Designing a minibinder against a SinR family protein

The target was a SinR family protein from the Terrabacteria group.

Target sequence: MTKYLVSYDLSRPGQDYSKLIEHMKSYGTWAHPLKSVWVIVTTKTAVAVRNDASAYLDANDKILVVELGHPAAWRGLSDELTQWLKNNL

Starting binder: MSELERLIEELRRAAPGASPRARRILESDSRKVLEAVEAGNEQNLANLFEHDVEDELPESQRRRYRRAARRVRRQARREARRRLLASLRSR

Computed backbone of the complex, before any changes:
């Protein structure tokens, strides 16, 4: 199982992203800590994660997939999400 | 109507200003919470009904939405645990 940070930059912020959001929530383990940043845990490679998400992106959209290491820090997140991150990162 | 379904309906009523996009997300999360409870699976419940809908609401409505969402998540965790325990006993 590999932990990824997935971040995207959507060129048309007025578009309907509900299908992209539904896709990201289809992973067995996920969190959505920032509007365009996700944490997922999966057996997929980073390339496969990028390719699968790309079905929901426009040609001008950007995406980055990076494997997470152990050190993590955050500010301004809810107590529920904080506990989730402590348990899953 | 179950307690969880009643709480989900209360959550819907706390988001009157949600755009059609935000309402689709709310409905998708509502299906996911029901599916998760049926499977006895708490893994992602803490992350449902997050900021995608709340951020579109006027500031005056966000507190009510957050409270309603927290109630759904709390009830869903309780019911998912109950379902899992019942499943283990029937083995």
């Amino acid at each position: 199982m590999t932990k990824y940070l997935v971040s995207y930059d959507l060129s048309r912020p007025g578009q309907d992203y509900s299908k992209l959001i539904e896709h990201m929530k289809s992973y067995g383990t996920w969190a959505h800590p920032l509007k365009s940043v996700w944490v997922i845990v999966t057996t997929k490679t980073a390339v496969a994660v990028r390719n699968d998400a790309s079905a929901y992106l426009d040609a001008n959209d950007k995406i980055l997939v990076v494997e997470l290491g152990h050190p993590a820090a955050w500010r301004g997140l809810s107590d529920e999400l904080t506990q989730w991150l402590k348990n899953n990162l | 109507m179950s307690e969880l379904e009643r709480l989900i309906e209360e959550l819907r009523r706390a988001a009157p200003g949600a755009s059609p996009r935000a309402r689709r997300i709310l409905e998708s999360d509502s299906r996911k919470v029901l599916e998760a409870v049926e499977a006895g699976n708490e893994q992602n419940l803490a992350n449902l009904f997050e900021h995608d809908v709340e951020d579109e609401l006027p500031e005056s409505q966000r507190r009510r939405y957050r409270r309603a969402a927290r109630r759904v998540r709390r009830q869903a965790r309780r019911e998912a645990r109950r379902r899992l325990l019942a499943s283990l006993r029937s083995r």

The structures and binding effects described here may be plausible, but all were computed and none was measured.

The first variant combined I25M and D29Q in the binder's second helix. Ile25 had rested against the target's Ser18 and Ile21, and Asp29 had formed a salt bridge with its Lys25. The predicted effect was strongly negative, and the starting design remained the template. No reliable bound arrangement emerged. Losing the charge pair may have mattered, but the two mutations could not be judged separately.

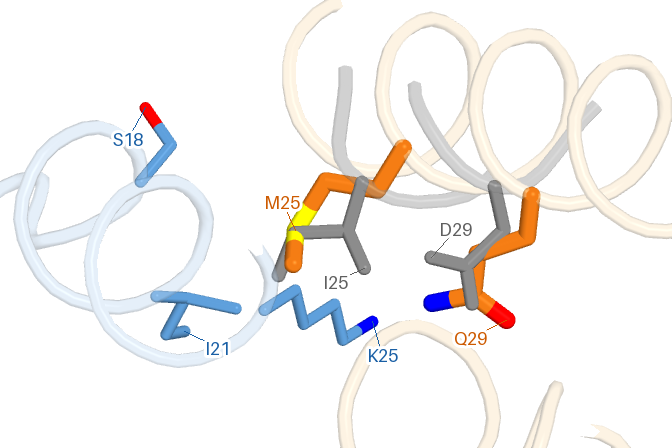
I25M and D29Q beside the target's Ser18, Ile21 and Lys25, with old side chains gray, new ones orange and target residues blue. Dashes in these pictures mark polar contacts in a single prediction; only those that persist from model to model count as bonds in the text.

N44R changed a binder loop residue that lay against the target's Trp30 and hydrogen-bonded to the backbone of Gly28 and Trp30. The modelled interface deteriorated sharply, and the binder could not be placed with confidence. A long arginine probably could not reproduce asparagine's close-range bonds to that backbone.

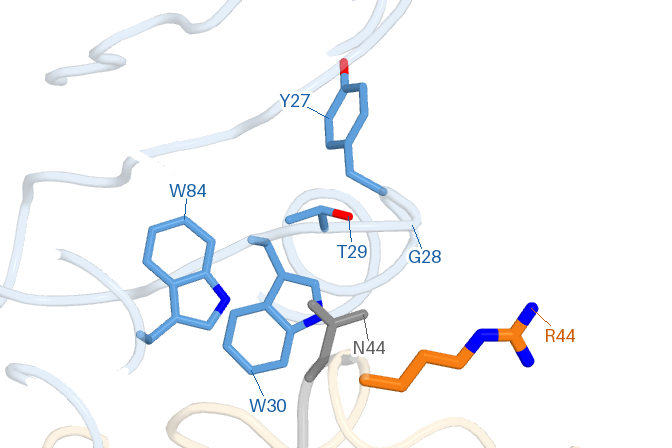
N44R with the target's Tyr27 through Trp30 and Trp84.

In the same loop, L48Y replaced a leucine that touched the target's Trp30. This variant came out ahead in the prediction and became the template. Tyr48 kept the contact, perhaps offering the tryptophan ring a broader, aromatic partner. Elsewhere, the binder's Asp29 settled against the target's Lys25, and its Arg31 gained a salt bridge to Glu22.

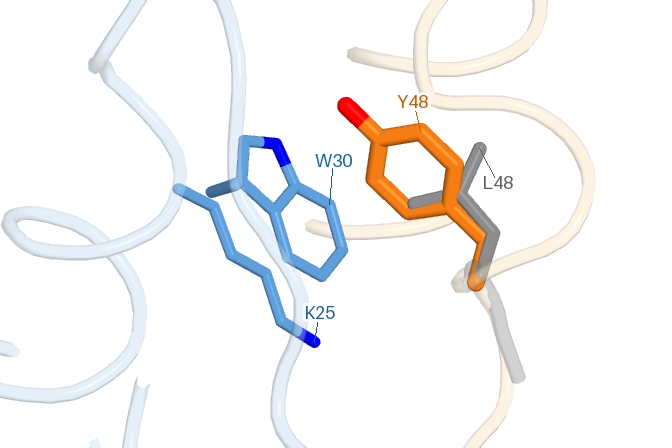
L48Y with the target's Lys25 and Trp30.

K32I altered the second helix, where the binder's lysine lay along the target's Lys25. The mutation was computed to be highly unfavorable. Ile32 made no lasting contact, and the binder's Asp55 lost its salt bridge to the target's Lys35, although His51 picked up Leu34. A short, branched side chain apparently lacked the reach of lysine.

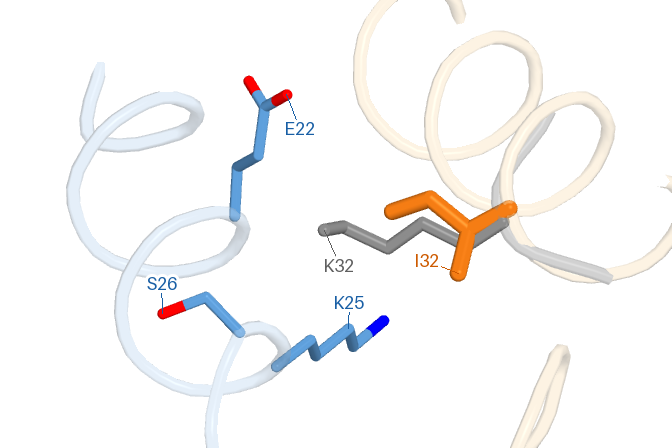
K32I with the target's Glu22, Lys25 and Ser26.

In the binder's fourth helix, R73W replaced an arginine that formed a salt bridge with the target's Glu80. It was predicted to weaken binding. Trp73 still touched Glu80, but a neutral ring could not complement its charge, and new contacts elsewhere with the target's Glu22 and Lys25 apparently did not compensate.

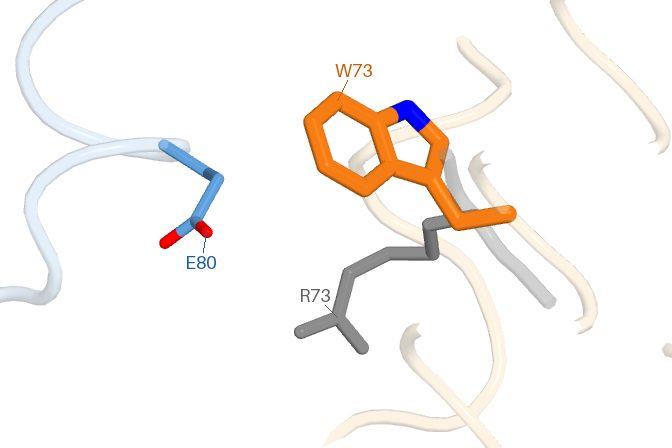
R73W with the target's Glu80.

The next variant paired N47Q with R73Y. The binder's Asn47 had hydrogen-bonded to the backbone of the target's Trp30 while nestling against Trp30, Ala31 and Trp84, and Arg73 had paired with Glu80. The variant came out behind in the prediction. Gln47 added a backbone bond to His32 but left Trp84, Tyr73 had no stable partner, and the binder's Gln43 lost its bond to Trp84. Either mutation could have been responsible.

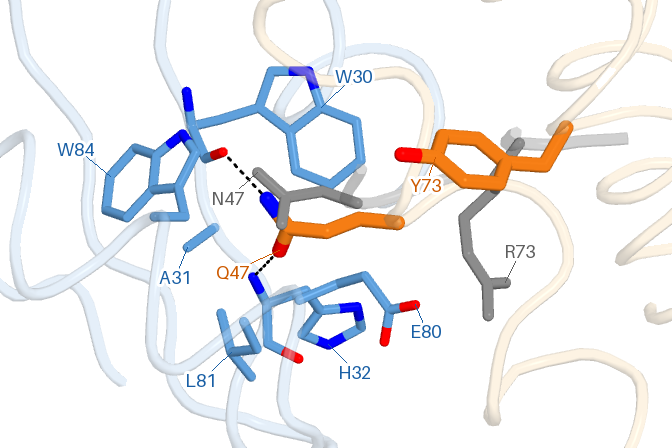
N47Q and R73Y with the target's Trp30, Ala31, His32, Glu80, Leu81 and Trp84.

N44V put valine in place of the binder asparagine that bonded to the backbone of the target's Gly28 and Trp30. The predicted effect was severely negative. Val44 touched Thr29 and Trp30, but its side chain could form no hydrogen bonds. Nearby, the binder's Gln43 lost its bond to Trp84 and Asn47 lost contact with Ala31. Taken with the arginine result, this suggested that the site needed both small size and a polar amide.

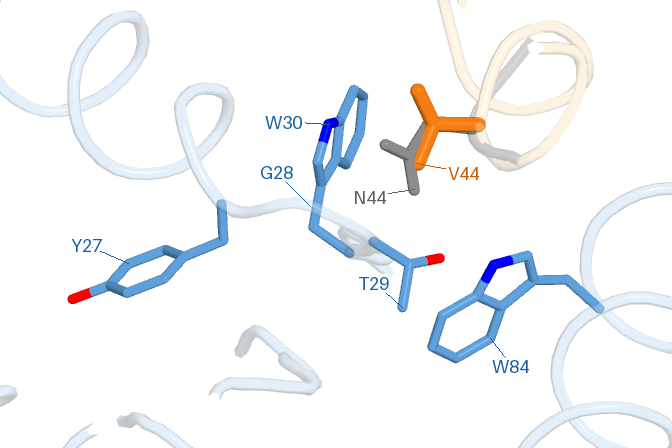
N44V with the target's Tyr27 through Trp30 and Trp84.

Y48E exchanged the binder's tyrosine, which leaned on the target's Trp30, for glutamate. The modelled interface deteriorated badly, leaving no trustworthy complex. Since leucine had served here and tyrosine had done better, the tryptophan seemed to prefer a largely nonpolar neighbor to a negative charge.

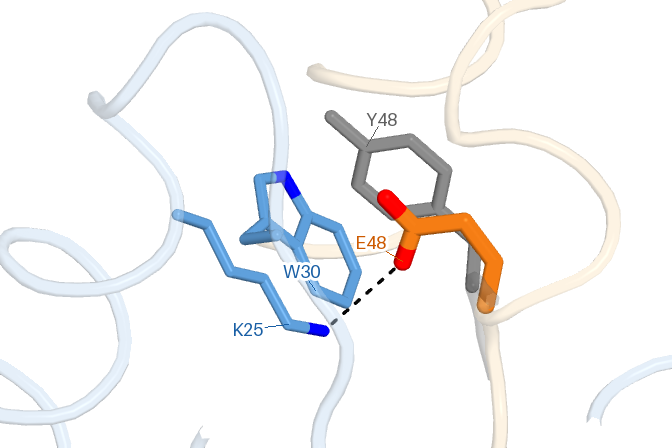
Y48E with the target's Lys25 and Trp30.

R70E reversed a charge in the binder's fourth helix, at a residue that only grazed the target's Glu80. The prediction was essentially unchanged, and the template was kept. Glu70 was just as marginal a contact, so this position probably lay too far out for its charge to matter.

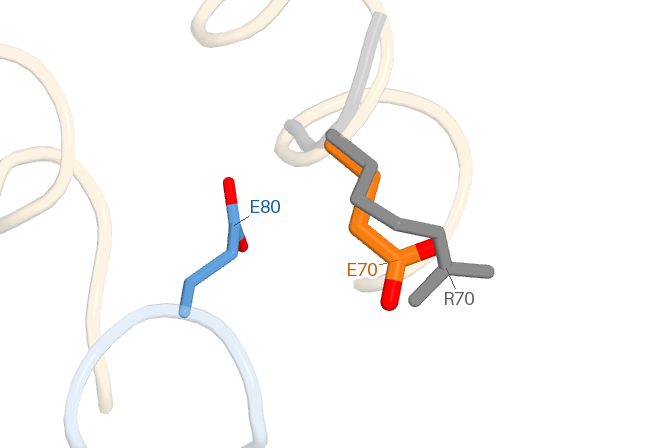
R70E with the target's Glu80.

D29E added one methylene group to the binder aspartate that touched and formed a salt bridge with the target's Lys25. It was predicted to weaken binding greatly. The bridge survived, but the binder's Ile25 lost the target's Ile21 and Lys32 lost Lys25, while His51 gained contacts with Pro33 and Leu34. The longer side chain may have pushed the second helix out of position, so keeping the charge was not enough.

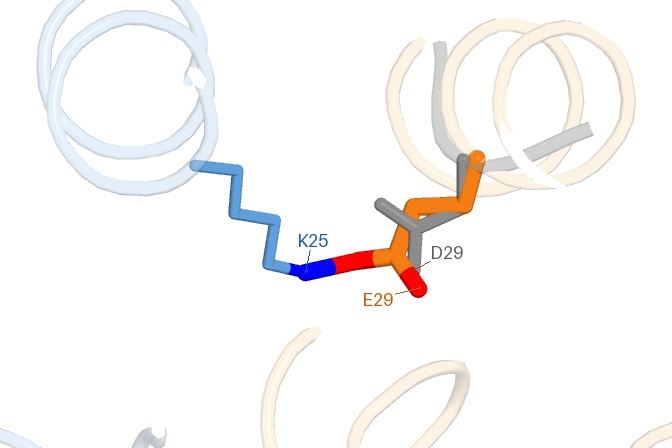
D29E with the target's Lys25.

N47Y and D52A were then made together. The binder's Asn47 had bonded to the target's Trp30 backbone and touched Ala31 and Trp84, whereas Asp52, in the third helix, only brushed the target's Ile21 and His32. The pair was computed to be very unfavorable, with no dependable binding geometry. Crowding by the tyrosine was plausible, but the loss of the aspartate could also have contributed.

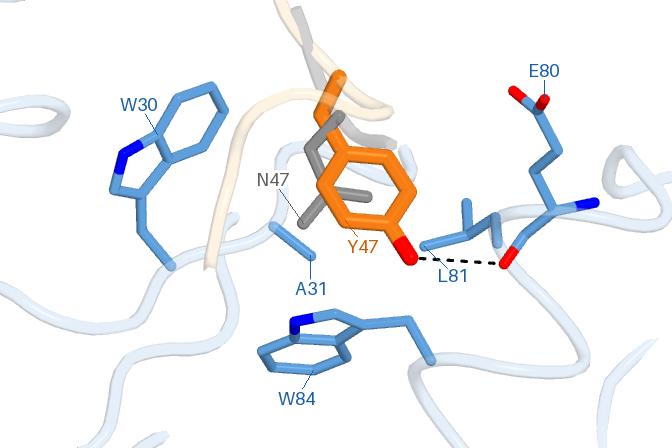
N47Y with the target's Trp30, Ala31, Glu80, Leu81 and Trp84.

H51S shortened a residue in the binder's third helix that hydrogen-bonded to the backbone of the target's His32 and touched His32 and Lys35. The predicted effect was about neutral, and the template stayed. Ser51 made no persistent contact, and the binder's Asp55 no longer rested against Lys35. Despite appearances, the histidine's contacts seemed to contribute little overall.

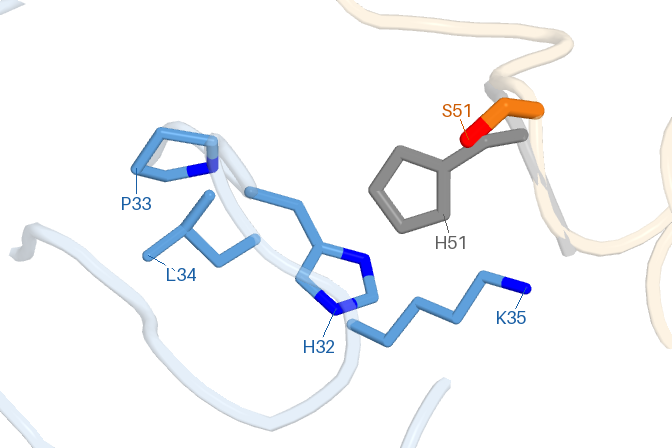
H51S with the target's His32 through Lys35.

N47Q was next made alone, lengthening the binder asparagine that sat against the target's Trp30, Ala31 and Trp84. The modelled interface deteriorated. Gln47 kept the backbone bond to Trp30 but again lost Trp84, and the binder's Arg73 lost its salt bridge to Glu80. The same amide on a longer stem probably shifted how the binder sat.

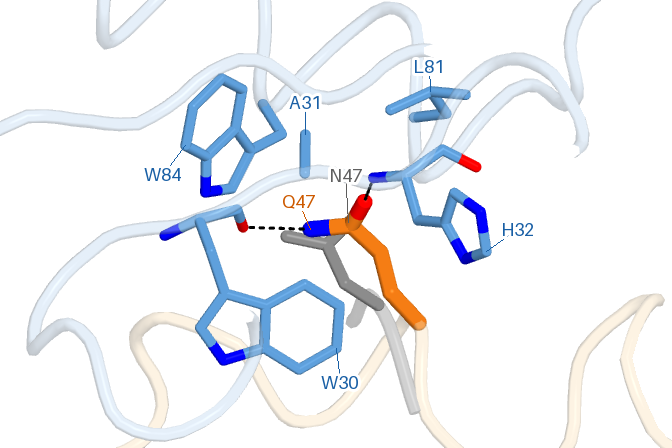
N47Q with the target's Trp30, Ala31, His32, Leu81 and Trp84.

N47W placed a large ring at that same position, where asparagine had met the target's Trp30, Ala31 and Trp84. This variant came out far behind in the prediction. Trp47 retained all those contacts, including the backbone bond, but the binder's Gln43 lost its bond to Asn88 and its close fit against Thr29, and His51 left Lys35. The extra bulk seemed to be accommodated at the neighbors' expense.

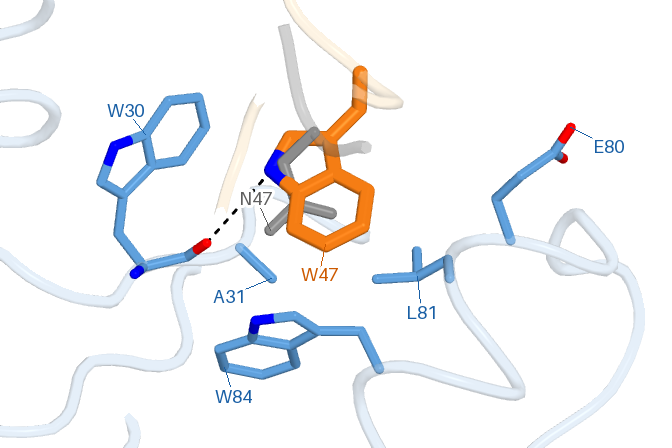
N47W with the target's Trp30, Ala31, Glu80, Leu81 and Trp84.

Another variant combined R21I and E50H. Arg21, in the binder's second helix, had touched the target's Asp16 and hydrogen-bonded to the backbone of Pro13 and Gln15, while the loop residue Glu50 had no regular partner. The modelled interface improved, and this became the template. The binder's new Ile21 lay against Asp16 and Tyr17, and His50 lightly brushed Ser78 and Glu80. The binder's Ile25 also reached Tyr17, and its Ser28 and Lys32 met Glu22. Nonpolar contact around Tyr17 may have helped, as may removing a negative charge near Glu80, but neither mutation was tested alone.

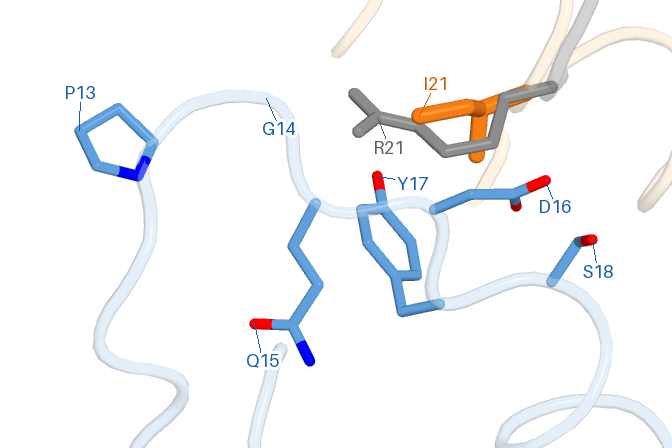
R21I with the target's Pro13 through Ser18.

On this template, N47K replaced the asparagine that still engaged the target's Trp30, Ala31 and Trp84. The mutation was computed to be unfavorable. Lys47 preserved those contacts, yet the binder's Gln43 lost its hydrogen bonds to Thr29, Trp84 and Asn88, with Asn44 bonding to Thr29 instead. Once more, a larger residue here appeared to disturb the surrounding network.

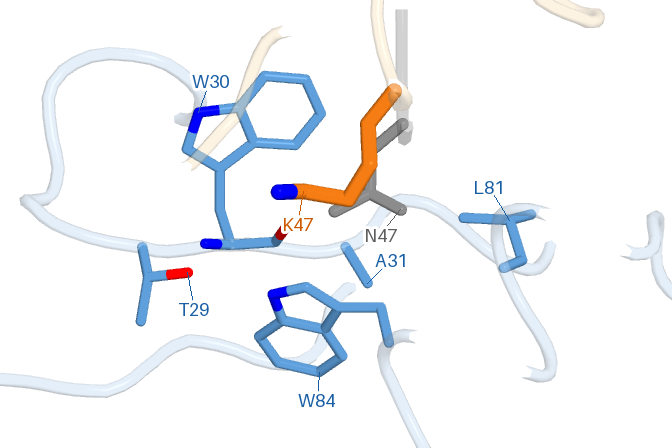
N47K with the target's Thr29, Trp30, Ala31, Leu81 and Trp84.

R73Y, now on its own, replaced the binder arginine that touched and paired with the target's Glu80. The predicted effect was negative. Tyr73 stayed in contact with Glu80 but could form no salt bridge. As with tryptophan, an aromatic ring seemed a poor substitute for the positive charge.

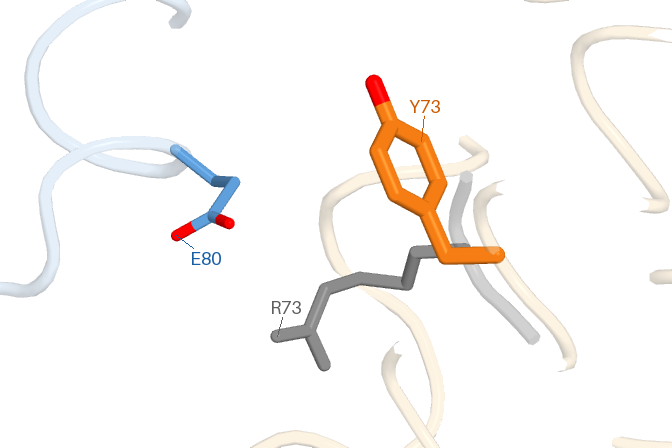
R73Y with the target's Glu80.

The best design overall carried L48Y, R21I and E50H. It came out far ahead of the starting binder in the prediction, with a confidently modelled interface.

Final binder: MSELERLIEELRRAAPGASPIARRILESDSRKVLEAVEAGNEQNLANYFHHDVEDELPESQRRRYRRAARRVRRQARREARRRLLASLRSR

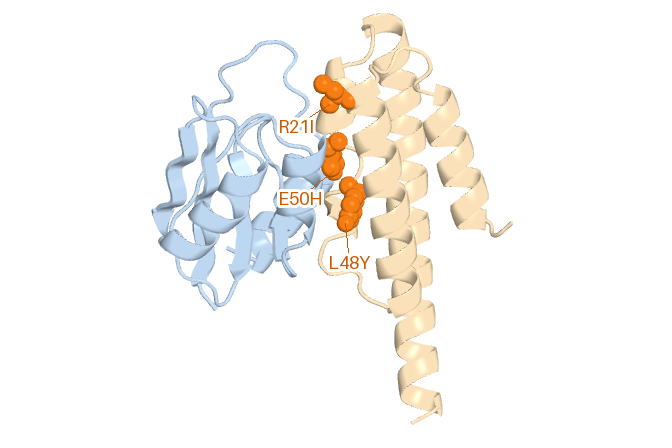
The final complex, with the target pale blue, the binder pale orange and side chains that differ from the start as orange spheres.

The predictions favored a close-fitting binder loop along the target's strand around Trp30. That meant small amides at Asn44 and Asn47 to bond to the target's backbone, room for Gln43 to reach Thr29, Trp84 and Asn88, and an aromatic Tyr48 against Trp30. In the second helix, they favored the short, acidic Asp29 and the long Lys32 beside the target's Lys25, and the best design set isoleucines at binder positions 21 and 25 against the target's Tyr17. Opposite the target's Glu80, they favored the positive charge of Arg73.

Binder positions 51 and 70 tolerated the changes tried. The changes to avoid, by these predictions, were larger residues at 47, arginine or valine at 44, an acid at 48, a longer acid at 29, a short branched residue at 32, and aromatic rings at 73.